Engineer: The target is a bacterial LuxR-family regulatory protein: MKAPIAEFSRKYSLSKREQDVLTLLVSRIVNAEEISKRLGISQNTVRIHVKNINTKVGVRSKSEILSTFIGFLGTFYDIPQDLGSDLGIPLPPSARSGVDVVETN

The starting antibody Fv, numbered sequentially along each chain, is: VH: EVQLEESGPELVKPGASVKISCKASGYSFTHVSANWLRQKPGQGLEWIGWVFNRATSYNEKFKDKATLTADTSSSIVYMHLSSLTSDDNAVYFCTRTTRGGRLAYWGEGTLLTVSS VL: DILMTQTPLSLPVSLGDQASISCRSSQSLVNPFGNIKLEWYLQKPGQSPTLLIYKGSNRASGVPDRFSGSGSGTDFTLKISRVEAEDLGVYYCFQLSPRSSTFGAGTKLEVK

The two are predicted to dock like this:
Amino acid sequence: MKAPIAEFSRKYSLSKREQDVLTLLVSRIVNAEEISKRLGISQNTVRIHVKNINTKVGVRSKSEILSTFIGFLGTFYDIPQDLGSDLGIPLPPSARSGVDVVETN
Amino acid sequence: EVQLEESGPELVKPGASVKISCKASGYSFTHVSANWLRQKPGQGLEWIGWVFNRATSYNEKFKDKATLTADTSSSIVYMHLSSLTSDDNAVYFCTRTTRGGRLAYWGEGTLLTVSS
Amino acid sequence: DILMTQTPLSLPVSLGDQASISCRSSQSLVNPFGNIKLEWYLQKPGQSPTLLIYKGSNRASGVPDRFSGSGSGTDFTLKISRVEAEDLGVYYCFQLSPRSSTFGAGTKLEVK
Repeated sequence: MKAPIAEFSRKYSLSKREQDVLTLLVSRIVNAEEISKRLGISQNTVRIHVKNINTKVGVRSKSEILSTFIGFLGTFYDIPQDLGSDLGIPLPPSARSGVDVVETN
Repeated sequence: EVQLEESGPELVKPGASVKISCKASGYSFTHVSANWLRQKPGQGLEWIGWVFNRATSYNEKFKDKATLTADTSSSIVYMHLSSLTSDDNAVYFCTRTTRGGRLAYWGEGTLLTVSS
Repeated sequence: DILMTQTPLSLPVSLGDQASISCRSSQSLVNPFGNIKLEWYLQKPGQSPTLLIYKGSNRASGVPDRFSGSGSGTDFTLKISRVEAEDLGVYYCFQLSPRSSTFGAGTKLEVK
């Protein structure tokens, strides 16, 4: 997972600390208190990093950060969308991103 | 059925700019993932760049020529081409990228003619 | 950047012949998850390209079984067991990565 996180972070111009936060989010560590303990920073600093990631990626929540990352995995690494279920991310029922098969709507 | 609609043919003068659009229908719009290509008369395909949910990547040859943007709410991708010369005469293809980077859906192409 | 070298650039055939087209990449096209990121496209005269093969060897929907892809790492081959008139056109190999994408220069399959 290191290589996709690094490429995603480069494409969205994430700082090193923002990349560290993303790494924990991908590892299912989504609570600001737990992230702050793991990185040795305040919870307020964690919230600032999440806000900055949201702005850079163009989304509004940690859930949407992870949904965007899963779409990135699907497109560039051919990873199944059911990986999102393993990460606890709710996926829209009709969403198709990086799907091989022609789908009707 | 997925359908891609590129904006129509363009005839412009040297030095002008153009913005080509590519709209998808019949496809879920949670993520916008597209590539732009060009093909000069009698020549092969050249990759211009891709866009993925605001992120972009460009062929170095085109980084000062092309700007790619996306409107994820409408599933429209745009390519702005600037400082056009007759060297830019080509058909420009929009493709929508599926899982694994596959170019599964292609527009019919936009013919660009730059003439004095 | 990843360079993609196709050979031959022109492949004259008689209908019914077997055809073989090579694509070589400057770097491995196997991603960290073991997936081969090599695709083949056919552009028939006057048409947009269409996907033939993905992951090096998988035929796209509707592609006849006379088309087969093989290879791994950096060396890939597209074979057509018995060329038909509808197979004429230009064949391209392609890869997409987070950093860039690359087409081969194309191989024109044409009648002798």

All structures and binding outcomes here are computed predictions, not measurements.

Would you classify VH H31Y as affinity-enhancing, affinity-reducing or neutral?

Analyst: Affinity-reducing, by prediction, so the starting design stays. VH His31 in CDR-H1 hydrogen-bonds to the backbone of target Ser67 and rests against Thr68. Tyrosine lies against Ser67 and Pro92 without that bond. The pose shifts, and VH Arg99 loses its salt bridge to target Asp78.

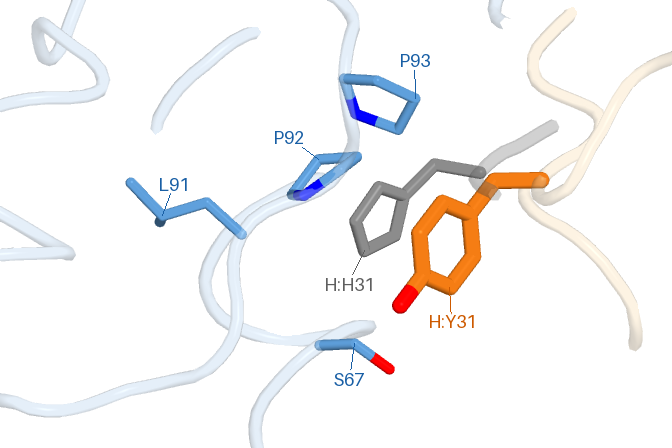
VH H31Y near target Ser67 and Pro92, with the old side chain gray, the new one orange and target residues blue. Throughout, dashed lines are the polar contacts of just the one model drawn; a bond that most other predictions lack is treated as absent in the text.

Engineer: Does VH S28D bind less or more avidly than the starting design?

Analyst: More avidly in the model, making it the best design so far. Neither serine nor aspartate holds a steady target contact at this CDR-H1 position. VH Arg102 gains a salt bridge to target Glu103, so the benefit may be indirect.

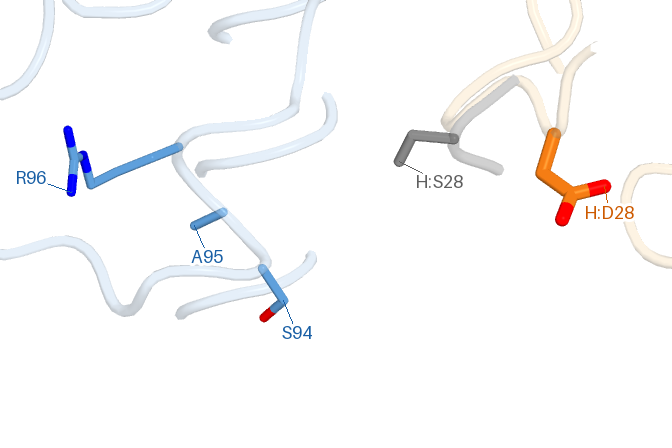
VH S28D beside target Ser94, Ala95 and Arg96.

Engineer: Is VL R99S likely to harm binding?

Analyst: Yes, it is predicted to, and it is dropped. VL Arg99 in CDR-L3 forms a salt bridge with target Glu7, though it also sits near the like charge of Arg10. Serine only grazes Glu7 and Lys11. Here, losing the attraction apparently outweighs relieving the repulsion.

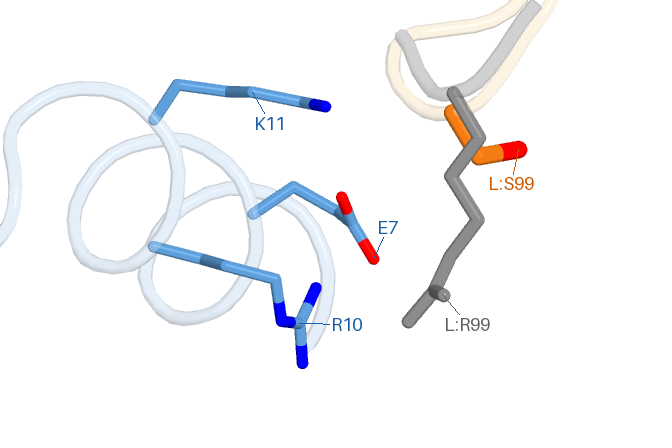
VL R99S with target Glu7, Arg10 and Lys11.

Engineer: How would you classify the affinity of VH N53H/G100R?

Analyst: Enhanced, by prediction, and both mutations carry forward. In CDR-H2, VH Asn53 hardly reaches the target, whereas histidine fits against target Val57, Val59 and Thr68 and makes a backbone hydrogen bond to Tyr12. In CDR-H3, VH Gly100 bonds backbone to backbone with target Gly74 and Thr75. Arginine instead lies along Asp78 and Pro80, taking over the Asp78 salt bridge from VH Arg99. Either mutation could account for the gain.

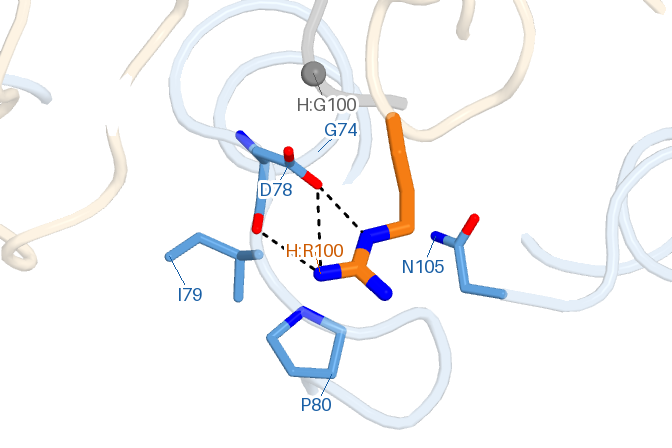
VH G100R with target Gly74, Asp78 and Pro80.

Engineer: Is VH R99E with VL Y54F a more or less avid binder than the best design so far?

Analyst: Far less avid, as modelled, so neither is kept. VH Arg99 now makes a backbone hydrogen bond with target Thr75 and leans on Gln81 and Ala95. Glutamate holds no steady contact, and the pose moves. Framework VL Tyr54 only brushes target Asn105, and phenylalanine loses that touch. A negative charge may suit this acidic region poorly, but the mutations aren't separated.

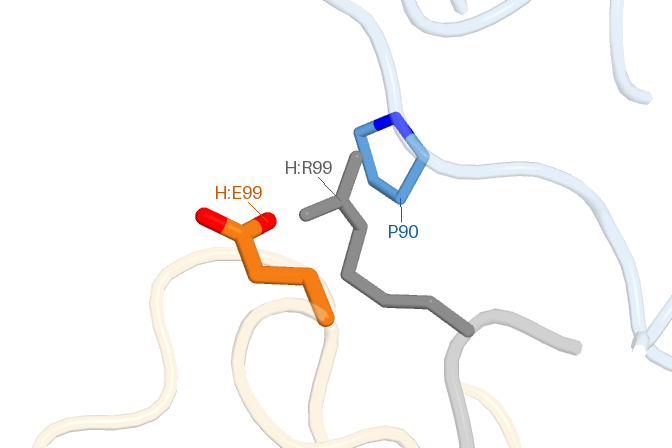
VH R99E with target Pro90.

Engineer: Would VH S57L be harmful?

Analyst: Yes, severely in the prediction, and it is discarded. VH Ser57 in CDR-H2 hydrogen-bonds to target Lys11. Leucine cannot, and instead presses against Lys11, Tyr12, Phe72 and Phe76. The binder shifts, and VH Phe52 loses its backbone bond to target Tyr12. The added hydrophobic contact seems a poor trade for those polar anchors.

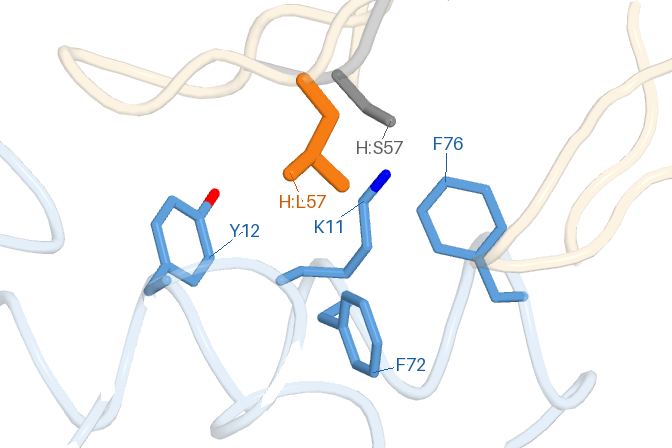
VH S57L among target Lys11, Tyr12, Phe72 and Phe76.

Engineer: Is VH S33W enhancing, reducing or neutral for affinity?

Analyst: Strongly reducing, by prediction, so serine stays. VH Ser33 in CDR-H1 just skims target Thr75 and Phe76. With tryptophan, the complex cannot be modelled confidently. There is probably too little room against this helix for so large a ring.

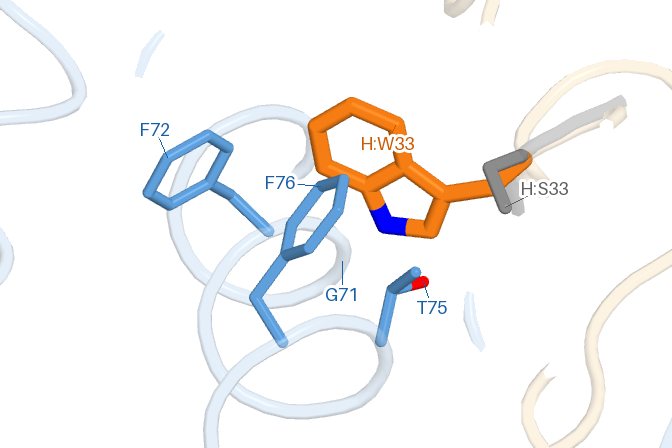
VH S33W with target Gly71, Phe72, Thr75 and Phe76.

Engineer: Does VH S33P bind less or more avidly?

Analyst: More avidly, the model says, and it becomes the best design so far. Proline settles against target Thr75, which serine hardly reaches. VH His53 trades its bond to target Tyr12 for one to Thr68, and VH Arg54 gains a backbone bond with target Val57, although the Glu103 salt bridge goes. A compact, rigid ring may fill the gap and steady the loop.

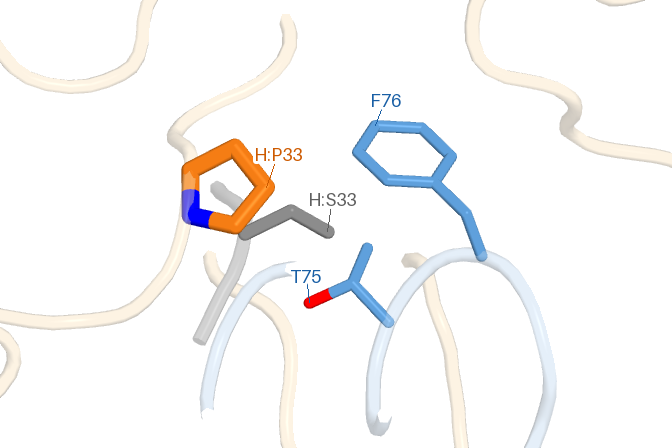
VH S33P beside target Thr75 and Phe76.

Engineer: Is VH F52Y with VL F33M likely to hurt?

Analyst: Yes, a large loss is predicted, and both are rejected. VH Phe52 sits against target Thr68, Gly71 and Phe72, while VL Phe33 in CDR-L1 covers target Met1, Pro4, Tyr77 and Ile79. The variant yields no reliable pose. Burying a hydroxyl or giving up an aromatic ring could each be costly, and I can't tell which matters.

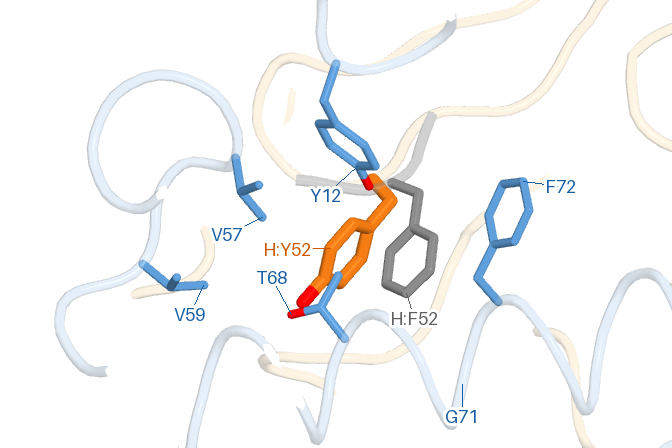
VH F52Y with target Tyr12, Thr68, Gly71 and Phe72.

Engineer: What is your classification for VL L96I?

Analyst: Predicted to be about neutral, so leucine stays. Both side chains meet target Phe76 from CDR-L3, suggesting that either branched hydrophobic shape serves. Contacts with target Asp100 and Met1 lapse elsewhere at little apparent cost.

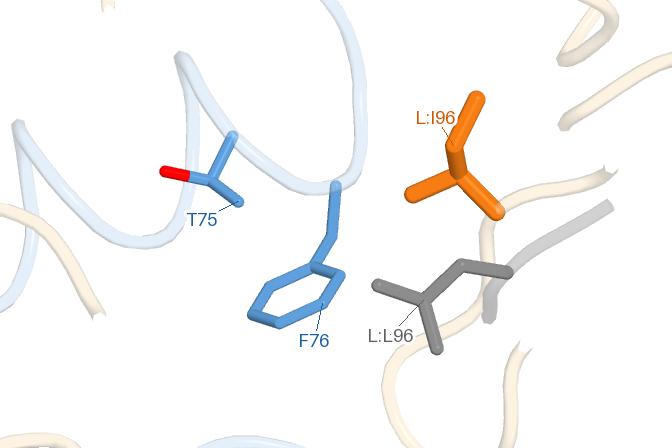
VL L96I next to target Thr75 and Phe76.

Engineer: Is VH F52W more or less avid than the best design so far?

Analyst: Much less avid in the model, and it isn't retained. Tryptophan leaves phenylalanine's site at target Thr68, Gly71 and Phe72 for Ile70, Gly74 and Ile79, and the backbone bond to Tyr12 disappears. The pose changes, pulling VH His53 off target Val57 and Val59. The original site seems too snug for the larger ring.

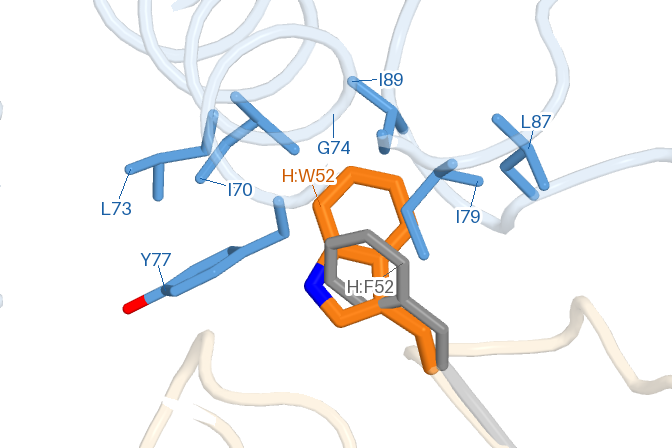
VH F52W with target Ile70, Gly74 and Ile79.

Engineer: Is VH R99N with VL P32V/S97L likely to be harmful?

Analyst: Yes, very harmful by prediction, so none carries forward. VH Arg99 lies against target Gln81 and Asp100, whereas asparagine meets Val101. VL Val32 keeps proline's contact with target Tyr77 and adds Pro4. VL Leu97 loses serine's faint touch on target Phe76. The binder repositions, costing VH Phe52 its hold on target Tyr12 and Thr68, but no single mutation can be blamed.

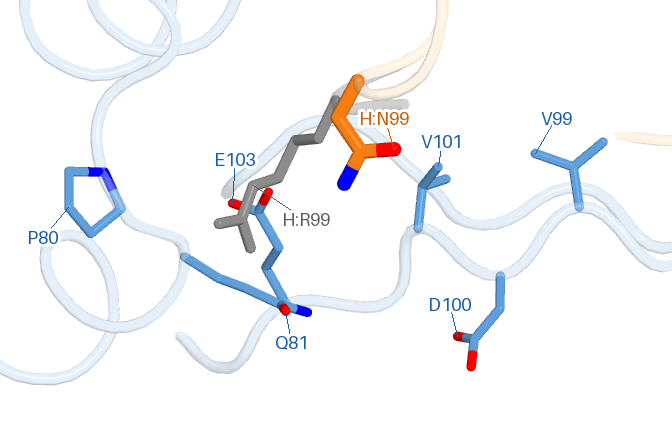
VH R99N with target Gln81, Asp100 and Val101.

Engineer: Does VH R54Q count as enhancing, reducing or neutral?

Analyst: Sharply reducing for predicted affinity, so arginine remains. VH Arg54 in CDR-H2 hydrogen-bonds to the backbones of target Thr55 and Val57 and lies over Val57 and Gly58. Glutamine leaves the pose uncertain. Arginine's reach and positive charge plausibly suit the backbone carbonyls exposed where this target helix ends.

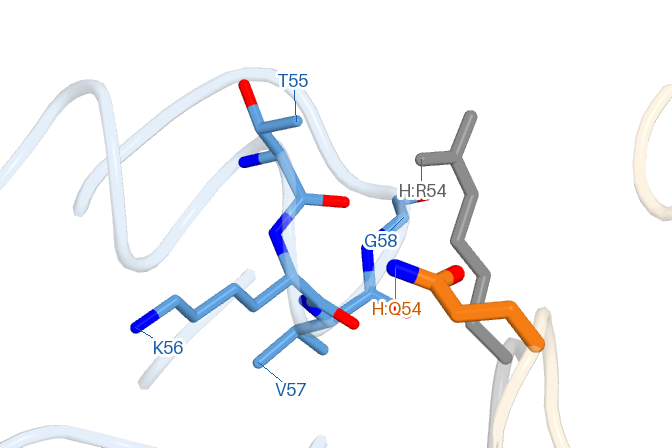
VH R54Q with target Thr55, Lys56, Val57 and Gly58.

Engineer: Does VL S97T bind less or more avidly?

Analyst: About equally, as computed, and the best design so far is unchanged. Serine and threonine both sit at the fringe of target Phe76, so the extra methyl group apparently adds little.

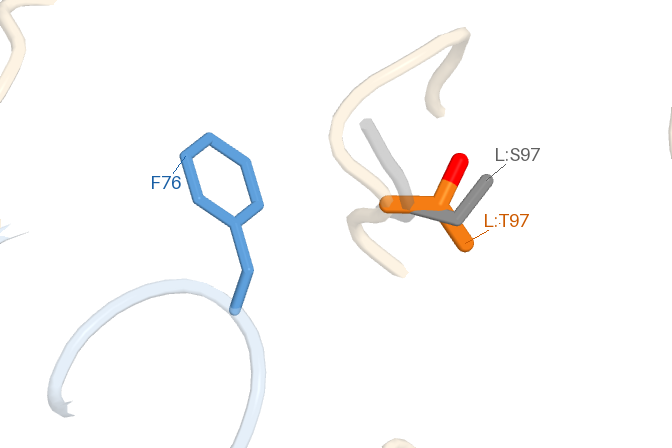
VL S97T near target Phe76.

Engineer: Would VH Y27R/P33L damage binding?

Analyst: Yes, heavily in the prediction, and both are dropped. VH Tyr27 in CDR-H1 lightly touches target Ser97 and Gly98, and VH Pro33 rests on target Thr75. Neither replacement keeps a steady contact. The pose slips, and VH His53 loses its bond to target Thr68. Leucine may be too bulky, as tryptophan seems to be there, but the arginine could also be responsible.

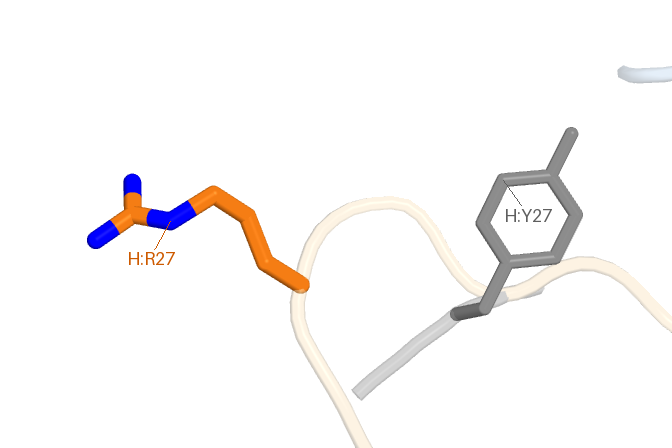
VH Y27R, with no target residue close enough to be drawn.

Engineer: How would you classify VH H31Y with VL P98V/R99S?

Analyst: Affinity-enhancing, by prediction, and all three are kept. VH Tyr31 covers target Ser67 and Thr68, where histidine by now meets only Ser67. In CDR-L3, VL Val98 preserves proline's contacts with target Glu7, Phe72 and Phe76, and packs against Lys11 instead of bonding to it through the backbone. VL Ser99 gives up both the Glu7 salt bridge and the nearby Arg10 repulsion. Elsewhere, VH Thr56 gains a backbone bond to target Lys11, and VH Arg102 regains Glu103.

VH H31Y and VL R99S each fare worse alone in earlier designs, so context seems to matter. Valine is never tried alone and can't take sole credit.

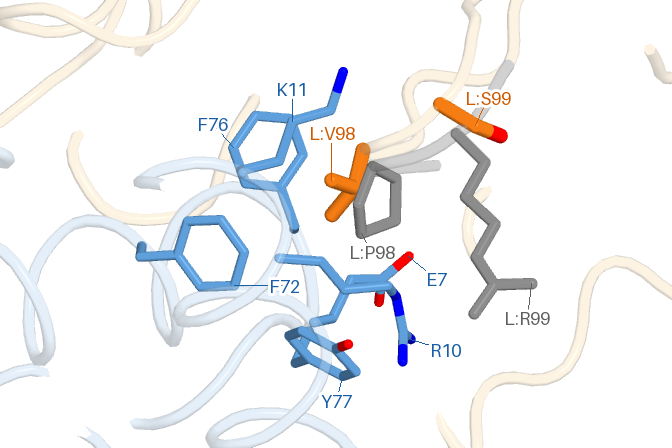
VL P98V/R99S with target Glu7, Arg10, Lys11, Phe72 and Phe76.

Engineer: Which design is best overall?

Analyst: That last variant, which combines VH S28D/H31Y/S33P/N53H/G100R with VL P98V/R99S. It has a confidently modelled interface and is predicted to bind far better than the start: VH: EVQLEESGPELVKPGASVKISCKASGYDFTYVPANWLRQKPGQGLEWIGWVFHRATSYNEKFKDKATLTADTSSSIVYMHLSSLTSDDNAVYFCTRTTRRGRLAYWGEGTLLTVSS VL: DILMTQTPLSLPVSLGDQASISCRSSQSLVNPFGNIKLEWYLQKPGQSPTLLIYKGSNRASGVPDRFSGSGSGTDFTLKISRVEAEDLGVYYCFQLSVSSSTFGAGTKLEVK

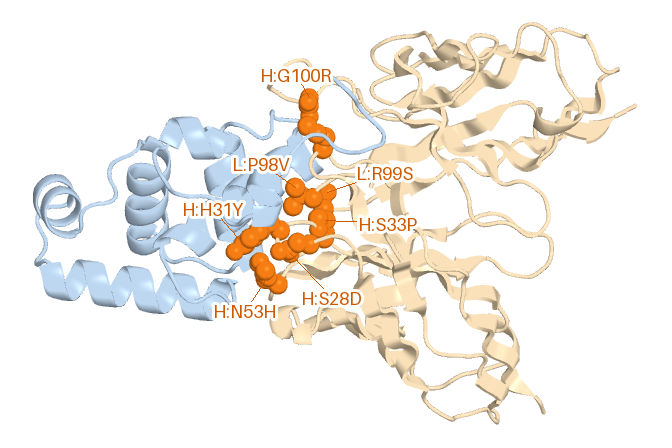
The final complex, with the target pale blue, the binder pale orange and side chains that differ from the start as orange spheres.

Engineer: What does this target want from a binder?

Analyst: The predictions favor close-fitting nonpolar side chains along the target helix from Thr68 to Tyr77. These are phenylalanine at VH 52, compact proline at VH 33, and VH Trp50, VL Val98 and leucine or isoleucine at VL 96 around target Phe76. VL Phe33 covers the neighboring patch at target Tyr77 and Ile79.

Around that core, they favor polar anchors: VH Ser57 for target Lys11, VH His53 for target Thr68, and VH Arg54 for the backbone at target Thr55 and Val57. An arginine-rich CDR-H3 suits the acidic stretch, with VH Arg100 and Arg102 pairing with target Asp78, and VH Arg102 also with Glu103.

They argue against tryptophan at VH 33 or 52, leucine at VH 57 and glutamine at VH 54. Replacing VH Arg99 also looks risky, though it only ever changes alongside other mutations. Above all, they disfavor new contacts that come at the price of displacing CDR-H2.